# Mutations in a nanobody designed against an archaeal lipoate–protein ligase

The target was a lipoate–protein ligase from Archaea, possibly a single domain of it: MVNTKVELHNGSIISVQFTGDFFLHPEELIETIESSLIGKRLGDDDLAQTIDHVLQGHNAQLIGASAQDFARVIMEASQ

The starting nanobody, numbered sequentially rather than by an antibody scheme: QVQLVESGGGLVQAGGSLRLSCAASGLEIDEYNMGWFRQAPGKEREFVAAIGRAGSTYYADSVKGRFTISRDNSKNTQYLQMNSLKPEDTAVYYCAAQYFGRPKGERRDSYWGQGTQVTVSS

Here is the predicted structure of the unmutated complex.
Amino acid sequence: MVNTKVELHNGSIISVQFTGDFFLHPEELIETIESSLIGKRLGDDDLAQTIDHVLQGHNAQLIGASAQDFARVIMEASQ
Amino acid sequence: QVQLVESGGGLVQAGGSLRLSCAASGLEIDEYNMGWFRQAPGKEREFVAAIGRAGSTYYADSVKGRFTISRDNSKNTQYLQMNSLKPEDTAVYYCAAQYFGRPKGERRDSYWGQGTQVTVSS
């Protein structure tokens, strides 16, 4: 289960926090993921790709959730 | 103070079985995602198995069907049953506990044990 708090300004993300039941190794990358989304506009394909690029660029292991899950919960929280 | 202490490692012949235990203190395992990672010499630590707070289980493809993760909340201990062991399973196995929850100041709720050696000989 992934949850999020997101703040928007004119359709752009100004802050985001993910919580929930997943493993992330290295765990500090959660902050990198959250930072990578600042300034992005709500288009779900771009959000998932942004997250996936961070995961692959750092050889991260994400278990119990996917980049798509993270993007989906942002879109759900923004409605 | 949080401690995760692995036990049950050792030397075993290929095809054999081992059961790893991870006894936790200073945390309640039912409040965390619990898992096992392993690291072979010269390689990066890789995911093996996890059990979520709600009981969902996840396995690396290389161990599916051979390894089973479980937990006993009354003993505050998780287990990894390893069957049909192969030489490629040789590694130090680490217990992990992780939860990304509130309040946000607790983002470093990630704990690791010191590891237990598993050696599978052919």

All structures and outcomes below came from computational prediction, and none was measured in an assay.

1. Y58L and Y99F replaced the nanobody's Tyr58 (CDR2), which lay against target Ile63 and Gly64, and Tyr99 (CDR3), which touched target Gly20. The variant was predicted to bind worse. Leu58 only grazed the old partners, and Phe99 made no stable contact. The nanobody's Phe37 and Trp112 also left target His25, and its Phe47 lost a backbone hydrogen bond to target Gln61, suggesting a wider loosening of the framework contacts.

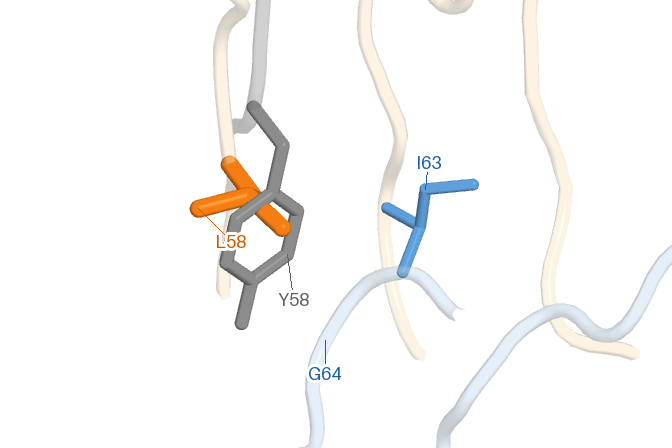
Y58L beside target Ile63 and Gly64, with the old side chain in gray, the new one in orange and target residues in blue. Throughout, dashed lines are the polar contacts of just the one model drawn; the description keeps to bonds found in a majority of the models.

2. Y99H was paired with F100L. Besides the Tyr99 contact, this altered the nanobody's Phe100, which rested against target Phe22, Leu24, Glu27 and Ile30 and shared a backbone hydrogen bond with Gly20. The pair was predicted to weaken binding. His99 had no lasting partner, and Leu100 retained only target Phe22, probably filling this largely hydrophobic site less well than a ring.

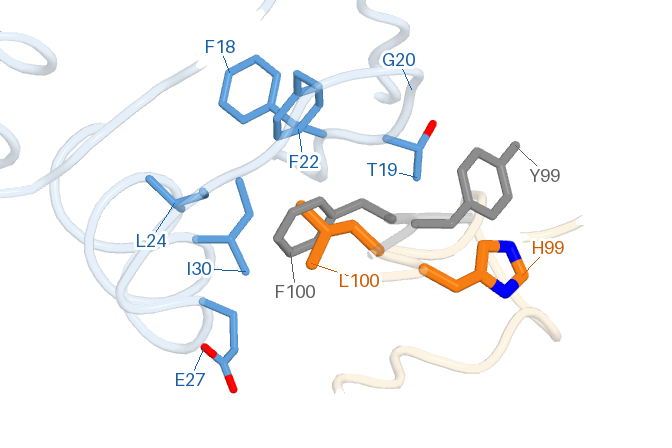
F100L and Y99H near target Gly20, Phe22, Leu24, Glu27 and Ile30.

3. F100D and G101A changed the same phenylalanine and its neighbour Gly101, which brushed target Thr19. Together they were expected to reduce affinity. Ala101 made no steady contact, while Asp100 touched only target Gly20 and sat close to target Asp21. Lost hydrophobic packing and repulsion between like charges were both plausible causes.

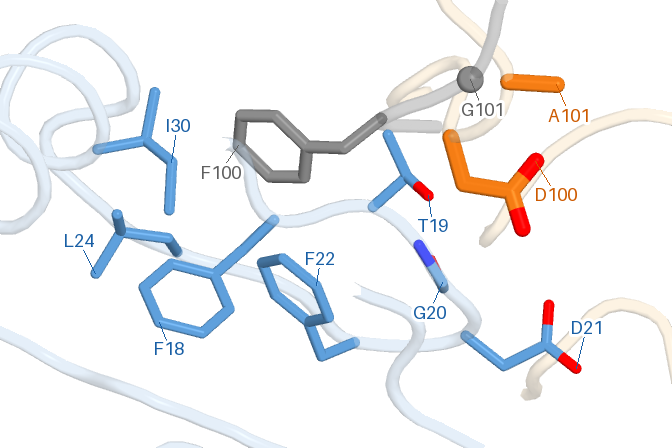
F100D and G101A near target Thr19, Gly20, Asp21 and Phe22.

4. Y58K removed the nanobody's ring from target Ile63 and Gly64, and A96S added a hydroxyl to Ala96, which touched target Phe23. These mutations were predicted to diminish binding. Lys58 reached Ile63 alone, and Ser96 stayed against Phe23. Both placed polar groups near nonpolar surfaces, so either could have been responsible.

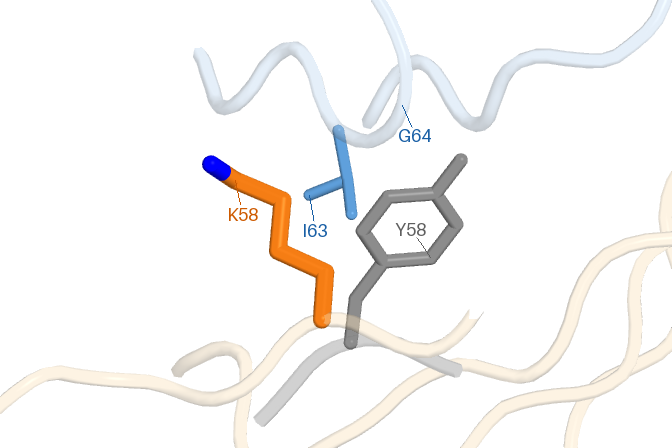
Y58K beside target Ile63 and Gly64.

5. F100I alone exchanged the ring lying on target Phe22, Leu24, Glu27 and Ile30 for a branched aliphatic chain. It was predicted to be damaging. Ile100 preserved the backbone bond to target Gly20 and most of the packing, but no longer reached Glu27. Hydrophobicity therefore seemed insufficient without the length and flat face of phenylalanine.

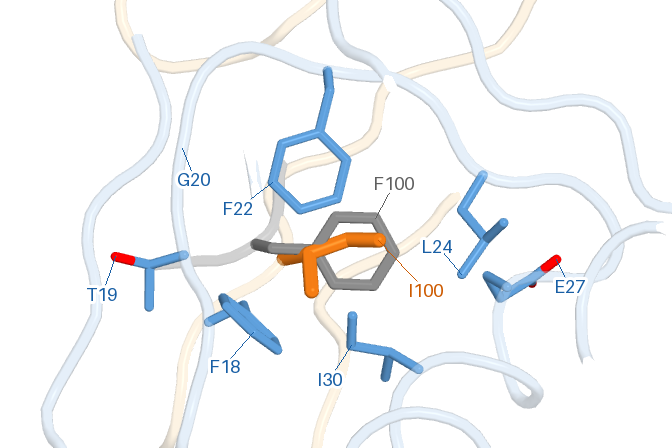
F100I among target Gly20, Phe22, Leu24, Glu27 and Ile30.

6. F100I was next combined with R53F, at the CDR2 arginine that formed a salt bridge with target Asp21. This variant was predicted to bind far worse than the parent sequence. Phe53 lay against target Gly20 and Asp21 with no charge to offer, and Ile100 held only target Phe22. Since F100I alone had cost less, the additional penalty pointed to R53F, probably through the lost salt bridge.

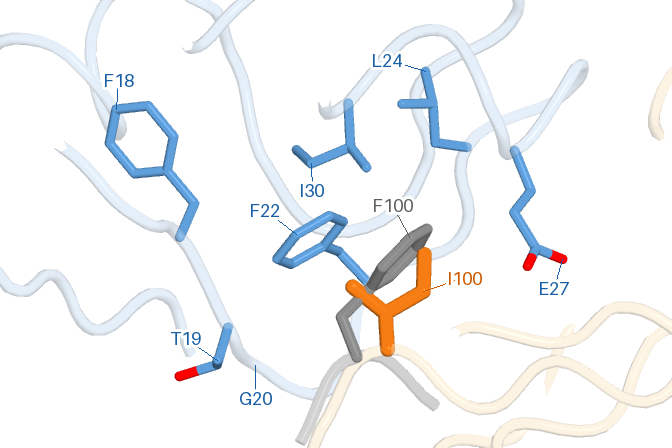
F100I near target Gly20, Phe22, Leu24 and Ile30.

7. A50W and Q98F enlarged two nanobody residues in contact with target Phe23; Gln98 also hydrogen-bonded to the backbone of target Leu24. A large reduction in affinity was expected. The complex could not be modelled with confidence, so no new contacts could be assigned. Crowding around Phe23 and removal of the glutamine's amide were possible explanations.

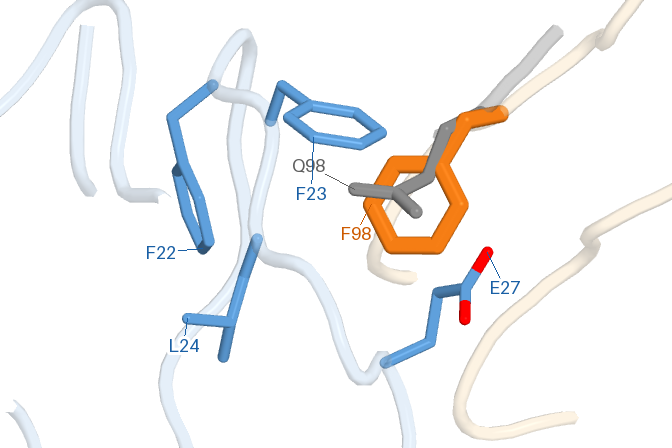
Q98F with target Phe22, Phe23, Leu24 and Glu27.

8. F100Y added only a hydroxyl to the ring that contacted target Phe22, Leu24, Glu27 and Ile30. The mutation was predicted to weaken binding. Tyr100 kept the bond to target Gly20, touched Thr19 and hydrogen-bonded to the Glu27 backbone, but left Leu24. Accommodating the hydroxyl may have shifted the ring from its preferred hydrophobic seat.

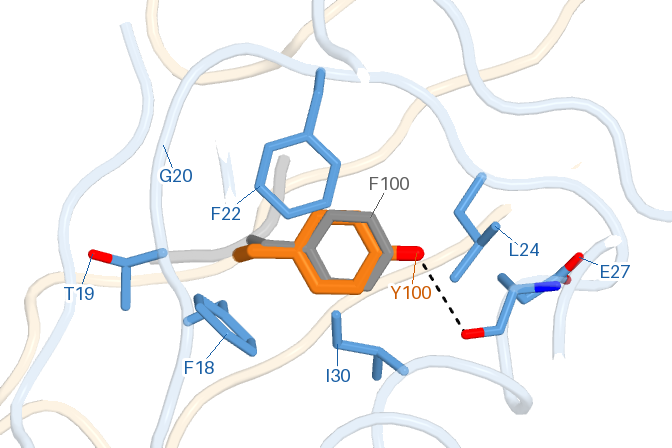
F100Y among target Thr19, Gly20, Phe22, Leu24, Glu27 and Ile30.

9. F100Q put a flexible amide in place of that ring. The variant was predicted to bind worse. Gln100 maintained the backbone bond to target Gly20 but packed only against Phe22. The nanobody's Arg108 gained contacts with target Phe18, Ile30 and Glu34, which apparently could not compensate for the missing aromatic side chain.

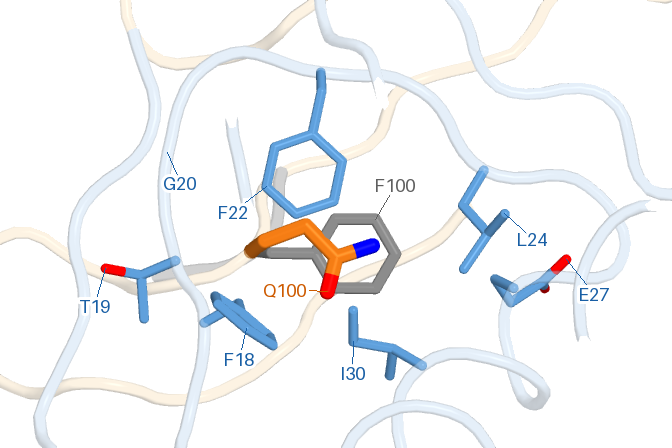
F100Q near target Gly20, Phe22, Leu24 and Ile30.

10. R53H and G101S altered the nanobody's salt bridge to target Asp21 and its light contact with target Thr19. The combination was predicted to diminish binding. His53 hydrogen-bonded to Asp21, perhaps a poor substitute for a full positive charge. Ser101 still only grazed Thr19, and the adjacent Phe100 lost its backbone bond to target Gly20, so either mutation might have contributed.

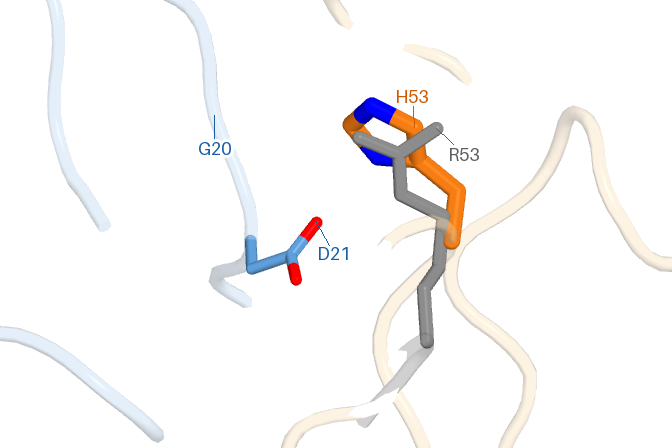
R53H beside target Gly20 and Asp21.

11. G35S changed a CDR1 glycine at the margin of target Phe23, and R107W a CDR3 arginine that formed a salt bridge with target Glu34. The pair was predicted to be severely damaging. Ser35 pressed against Phe23, while Trp107 lay on target Ile30 without the salt bridge. Crowding at Phe23 and lost charge pairing with the acidic helix could not be told apart as causes.

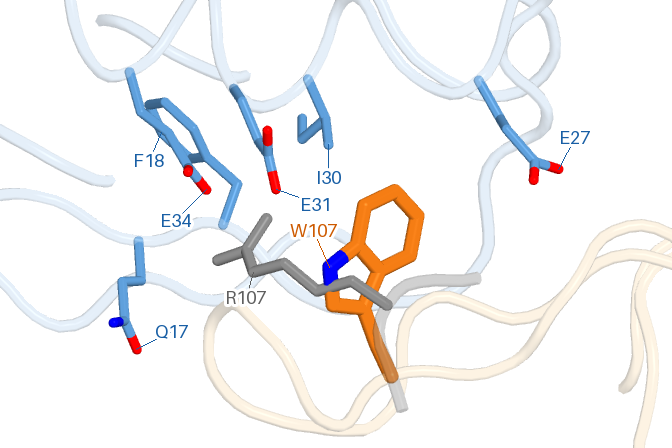
R107W near target Ile30, Glu31 and Glu34.

12. R102D reversed the charge of the nanobody's Arg102, which made only glancing contact with target Gln17 and Thr19. It was predicted to be tolerated, with essentially no change in binding, and the parent sequence was retained. Asp102 merely skimmed Thr19, consistent with a peripheral position whose charge mattered little.

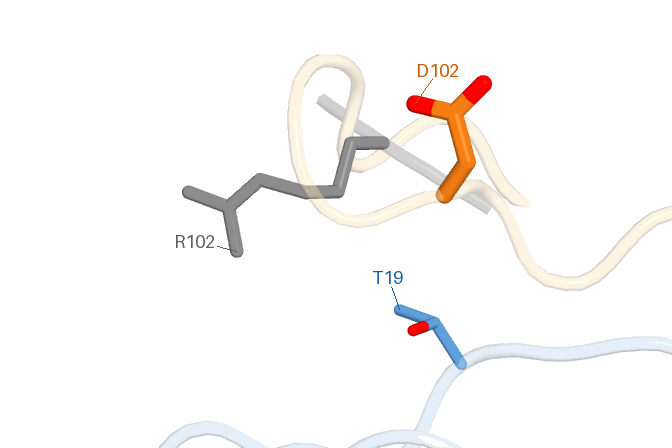
R102D beside target Thr19, with the old nanobody superimposed on the new pose.

13. G101I and S110H enlarged two CDR3 residues, the first brushing target Thr19 and the second touching target Glu27. The variant was expected to have reduced affinity. Both kept similar contacts, but backbone hydrogen bonds were lost from nanobody Phe100 to target Gly20 and from nanobody Arg45 to target Gln61. The first of these had also vanished in both earlier Gly101 variants, hinting that glycine helped the loop take its shape.

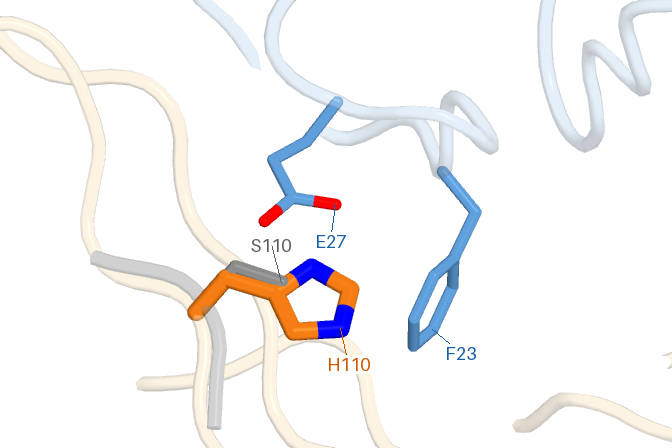
S110H with target Phe23 and Glu27.

14. N33Y replaced the nanobody's Asn33, which touched target Asp21 and Phe23 and hydrogen-bonded to the Phe22 backbone, while R102Y replaced the arginine near target Gln17 and Thr19. The mutations were predicted to weaken binding. Tyr102 spread over target Thr4, Lys5, Gln17 and Thr19. Tyr33 packed against target Asp21, Phe22 and Phe23 without the hydrogen bond, and nanobody Ala50 lost Phe23, suggesting too much bulk there.

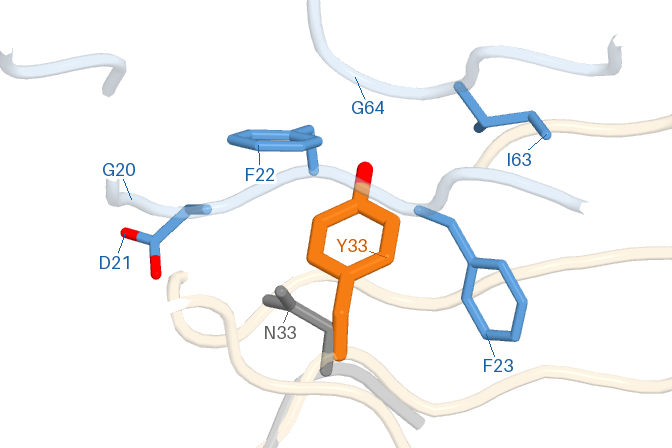
N33Y near target Asp21, Phe22 and Phe23.

15. G52L added a side chain to a CDR2 position that had no stable target contact. It was predicted to boost binding, and this variant became the parent sequence. Leu52 packed against target Asp21, and the nanobody's Arg108 gained contact with target Ile30. The leucine probably filled unused space beside the target strand, adding buried surface without removing an existing interaction.

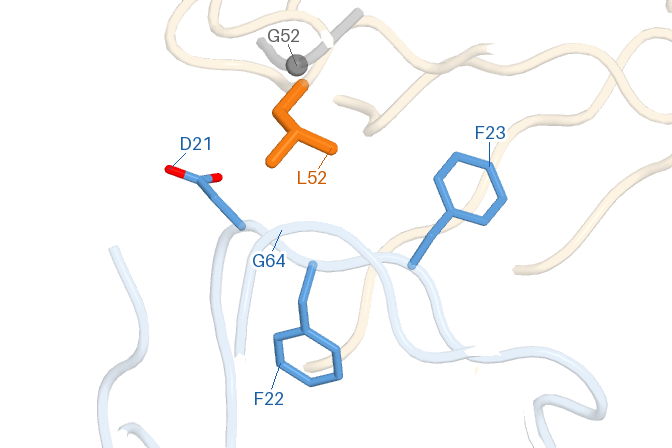
G52L near target Asp21, Phe22, Phe23 and Gly64.

16. N33L and G35P both altered CDR1. In the new parent sequence, Asn33 hydrogen-bonded to the backbone of target Gly20 and Phe22 and touched Asp21 and Phe23, while Gly35 grazed Phe23. The variant was predicted to bind much worse. Both new residues packed against Phe23, with Leu33 also on Phe22, but nanobody Ala50, Phe37 and Phe47 lost contacts with target Phe23, His25 and Gln61, respectively. Added bulk, or a strand distorted by proline, may have unseated the target.

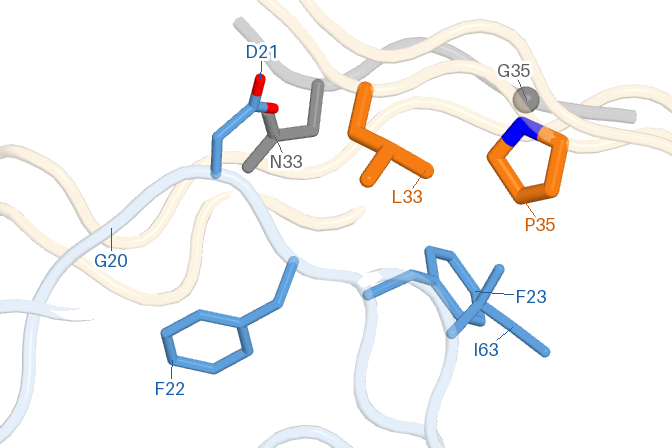
N33L and G35P near target Gly20, Asp21, Phe22 and Phe23.

17. Y99N removed the ring touching target Gly20. R108Y replaced an arginine that by now lay along target Glu27, Glu28 and Ile30 and formed a salt bridge with Glu31. The pair was expected to enhance affinity, and both mutations entered the parent sequence. Asn99 had no steady partner, whereas Tyr108 kept the packing without the salt bridge. Nanobody Arg107 also reached target Ile30, and nanobody Trp112 hydrogen-bonded to target Glu27. CDR3 may have settled better against the helix, although neither mutation was tested alone.

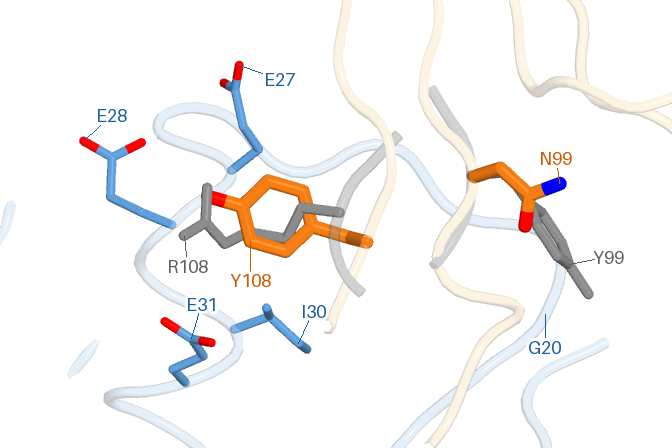
R108Y and Y99N with target Gly20, Glu27, Glu28, Ile30 and Glu31.

18. Y58S shortened the residue covering target Ile63 and Gly64, and Q98W enlarged the glutamine that touched target Phe23 and bonded to the Leu24 backbone. These mutations were predicted to diminish binding sharply. No reliable bound arrangement emerged. The result echoed the variant containing Q98F and suggested that a ring fitted poorly at position 98, though losing Tyr58 may also have mattered.

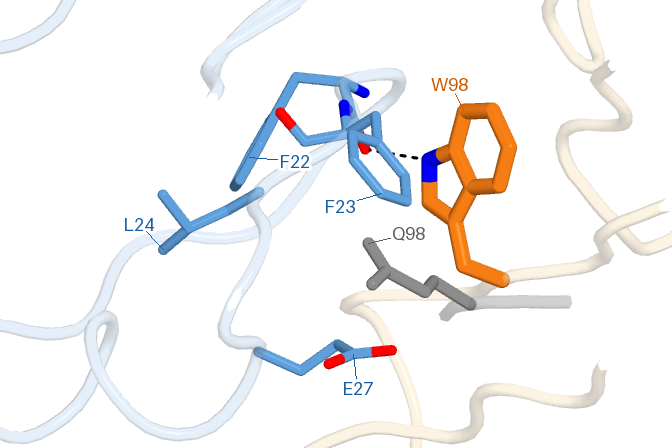
Q98W with target Phe22, Phe23, Leu24 and Glu27.

19. E28T changed the nanobody's own Glu28, which had no stable target contact, and N33A truncated the asparagine that touched target Phe23 and bonded to the Gly20 and Phe22 backbone. The pair was predicted to be advantageous and was kept. Thr28 remained uninvolved, and Ala33 retained only Phe23. Nanobody Arg53 now hydrogen-bonded to the target Gly20 backbone and engaged Asp21 more closely. A smaller residue 33 may have allowed this approach, but removing an acidic residue could also have helped against an acidic target.

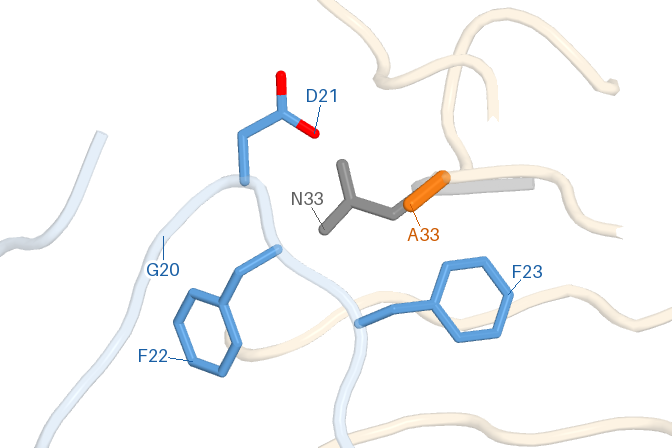
N33A near target Gly20, Asp21, Phe22 and Phe23.

The best design carried E28T, N33A, G52L, Y99N and R108Y. It had a confidently modelled interface and was predicted to bind far better than the starting nanobody.

Its sequence was: QVQLVESGGGLVQAGGSLRLSCAASGLTIDEYAMGWFRQAPGKEREFVAAILRAGSTYYADSVKGRFTISRDNSKNTQYLQMNSLKPEDTAVYYCAAQNFGRPKGERYDSYWGQGTQVTVSS

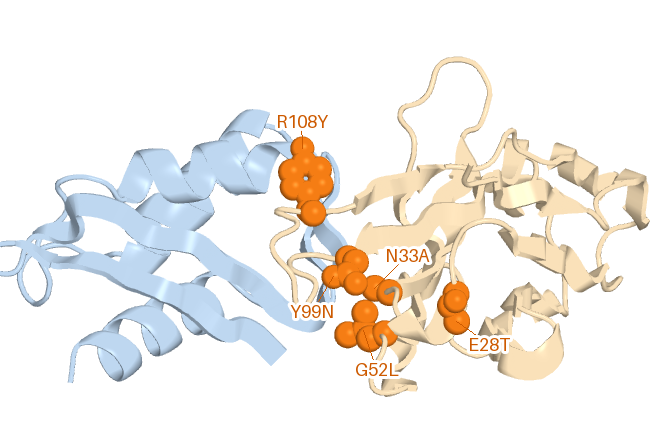
The final complex, with the target in pale blue, the nanobody in pale orange and side chains that differ from the start as orange spheres.

The predictions favored a binder built around the target's strand from Gly20 to His25. The clearest preference was for nanobody Phe100, with its backbone bonded to target Gly20 and its ring against Phe22, Leu24, Glu27 and Ile30; aliphatic, polar, acidic and even tyrosine replacements all fared worse. Target Phe23 appeared best surrounded by small nanobody residues (Ala33, Gly35, Ala50 and Ala96), together with Phe37 and with Gln98, whose amide could reach the target Leu24 backbone. Target Asp21 favored hydrophobic packing from Leu52 and a positive charge from Arg53.

At the flanks, the favored design placed Arg107 against target Glu34, Tyr108 and Ser110 along the same helix, Phe37 and Trp112 on target His25, and Phe47 and Tyr58 on target Ile63. Nanobody position 102 accepted a charge reversal, and Tyr99 proved dispensable alongside R108Y. The predictions argued against replacing Phe100 and, less firmly because those mutations came in pairs, against adding bulk around target Phe23, removing the charge of Arg53 or Arg107, or substituting Tyr58 or Gly101.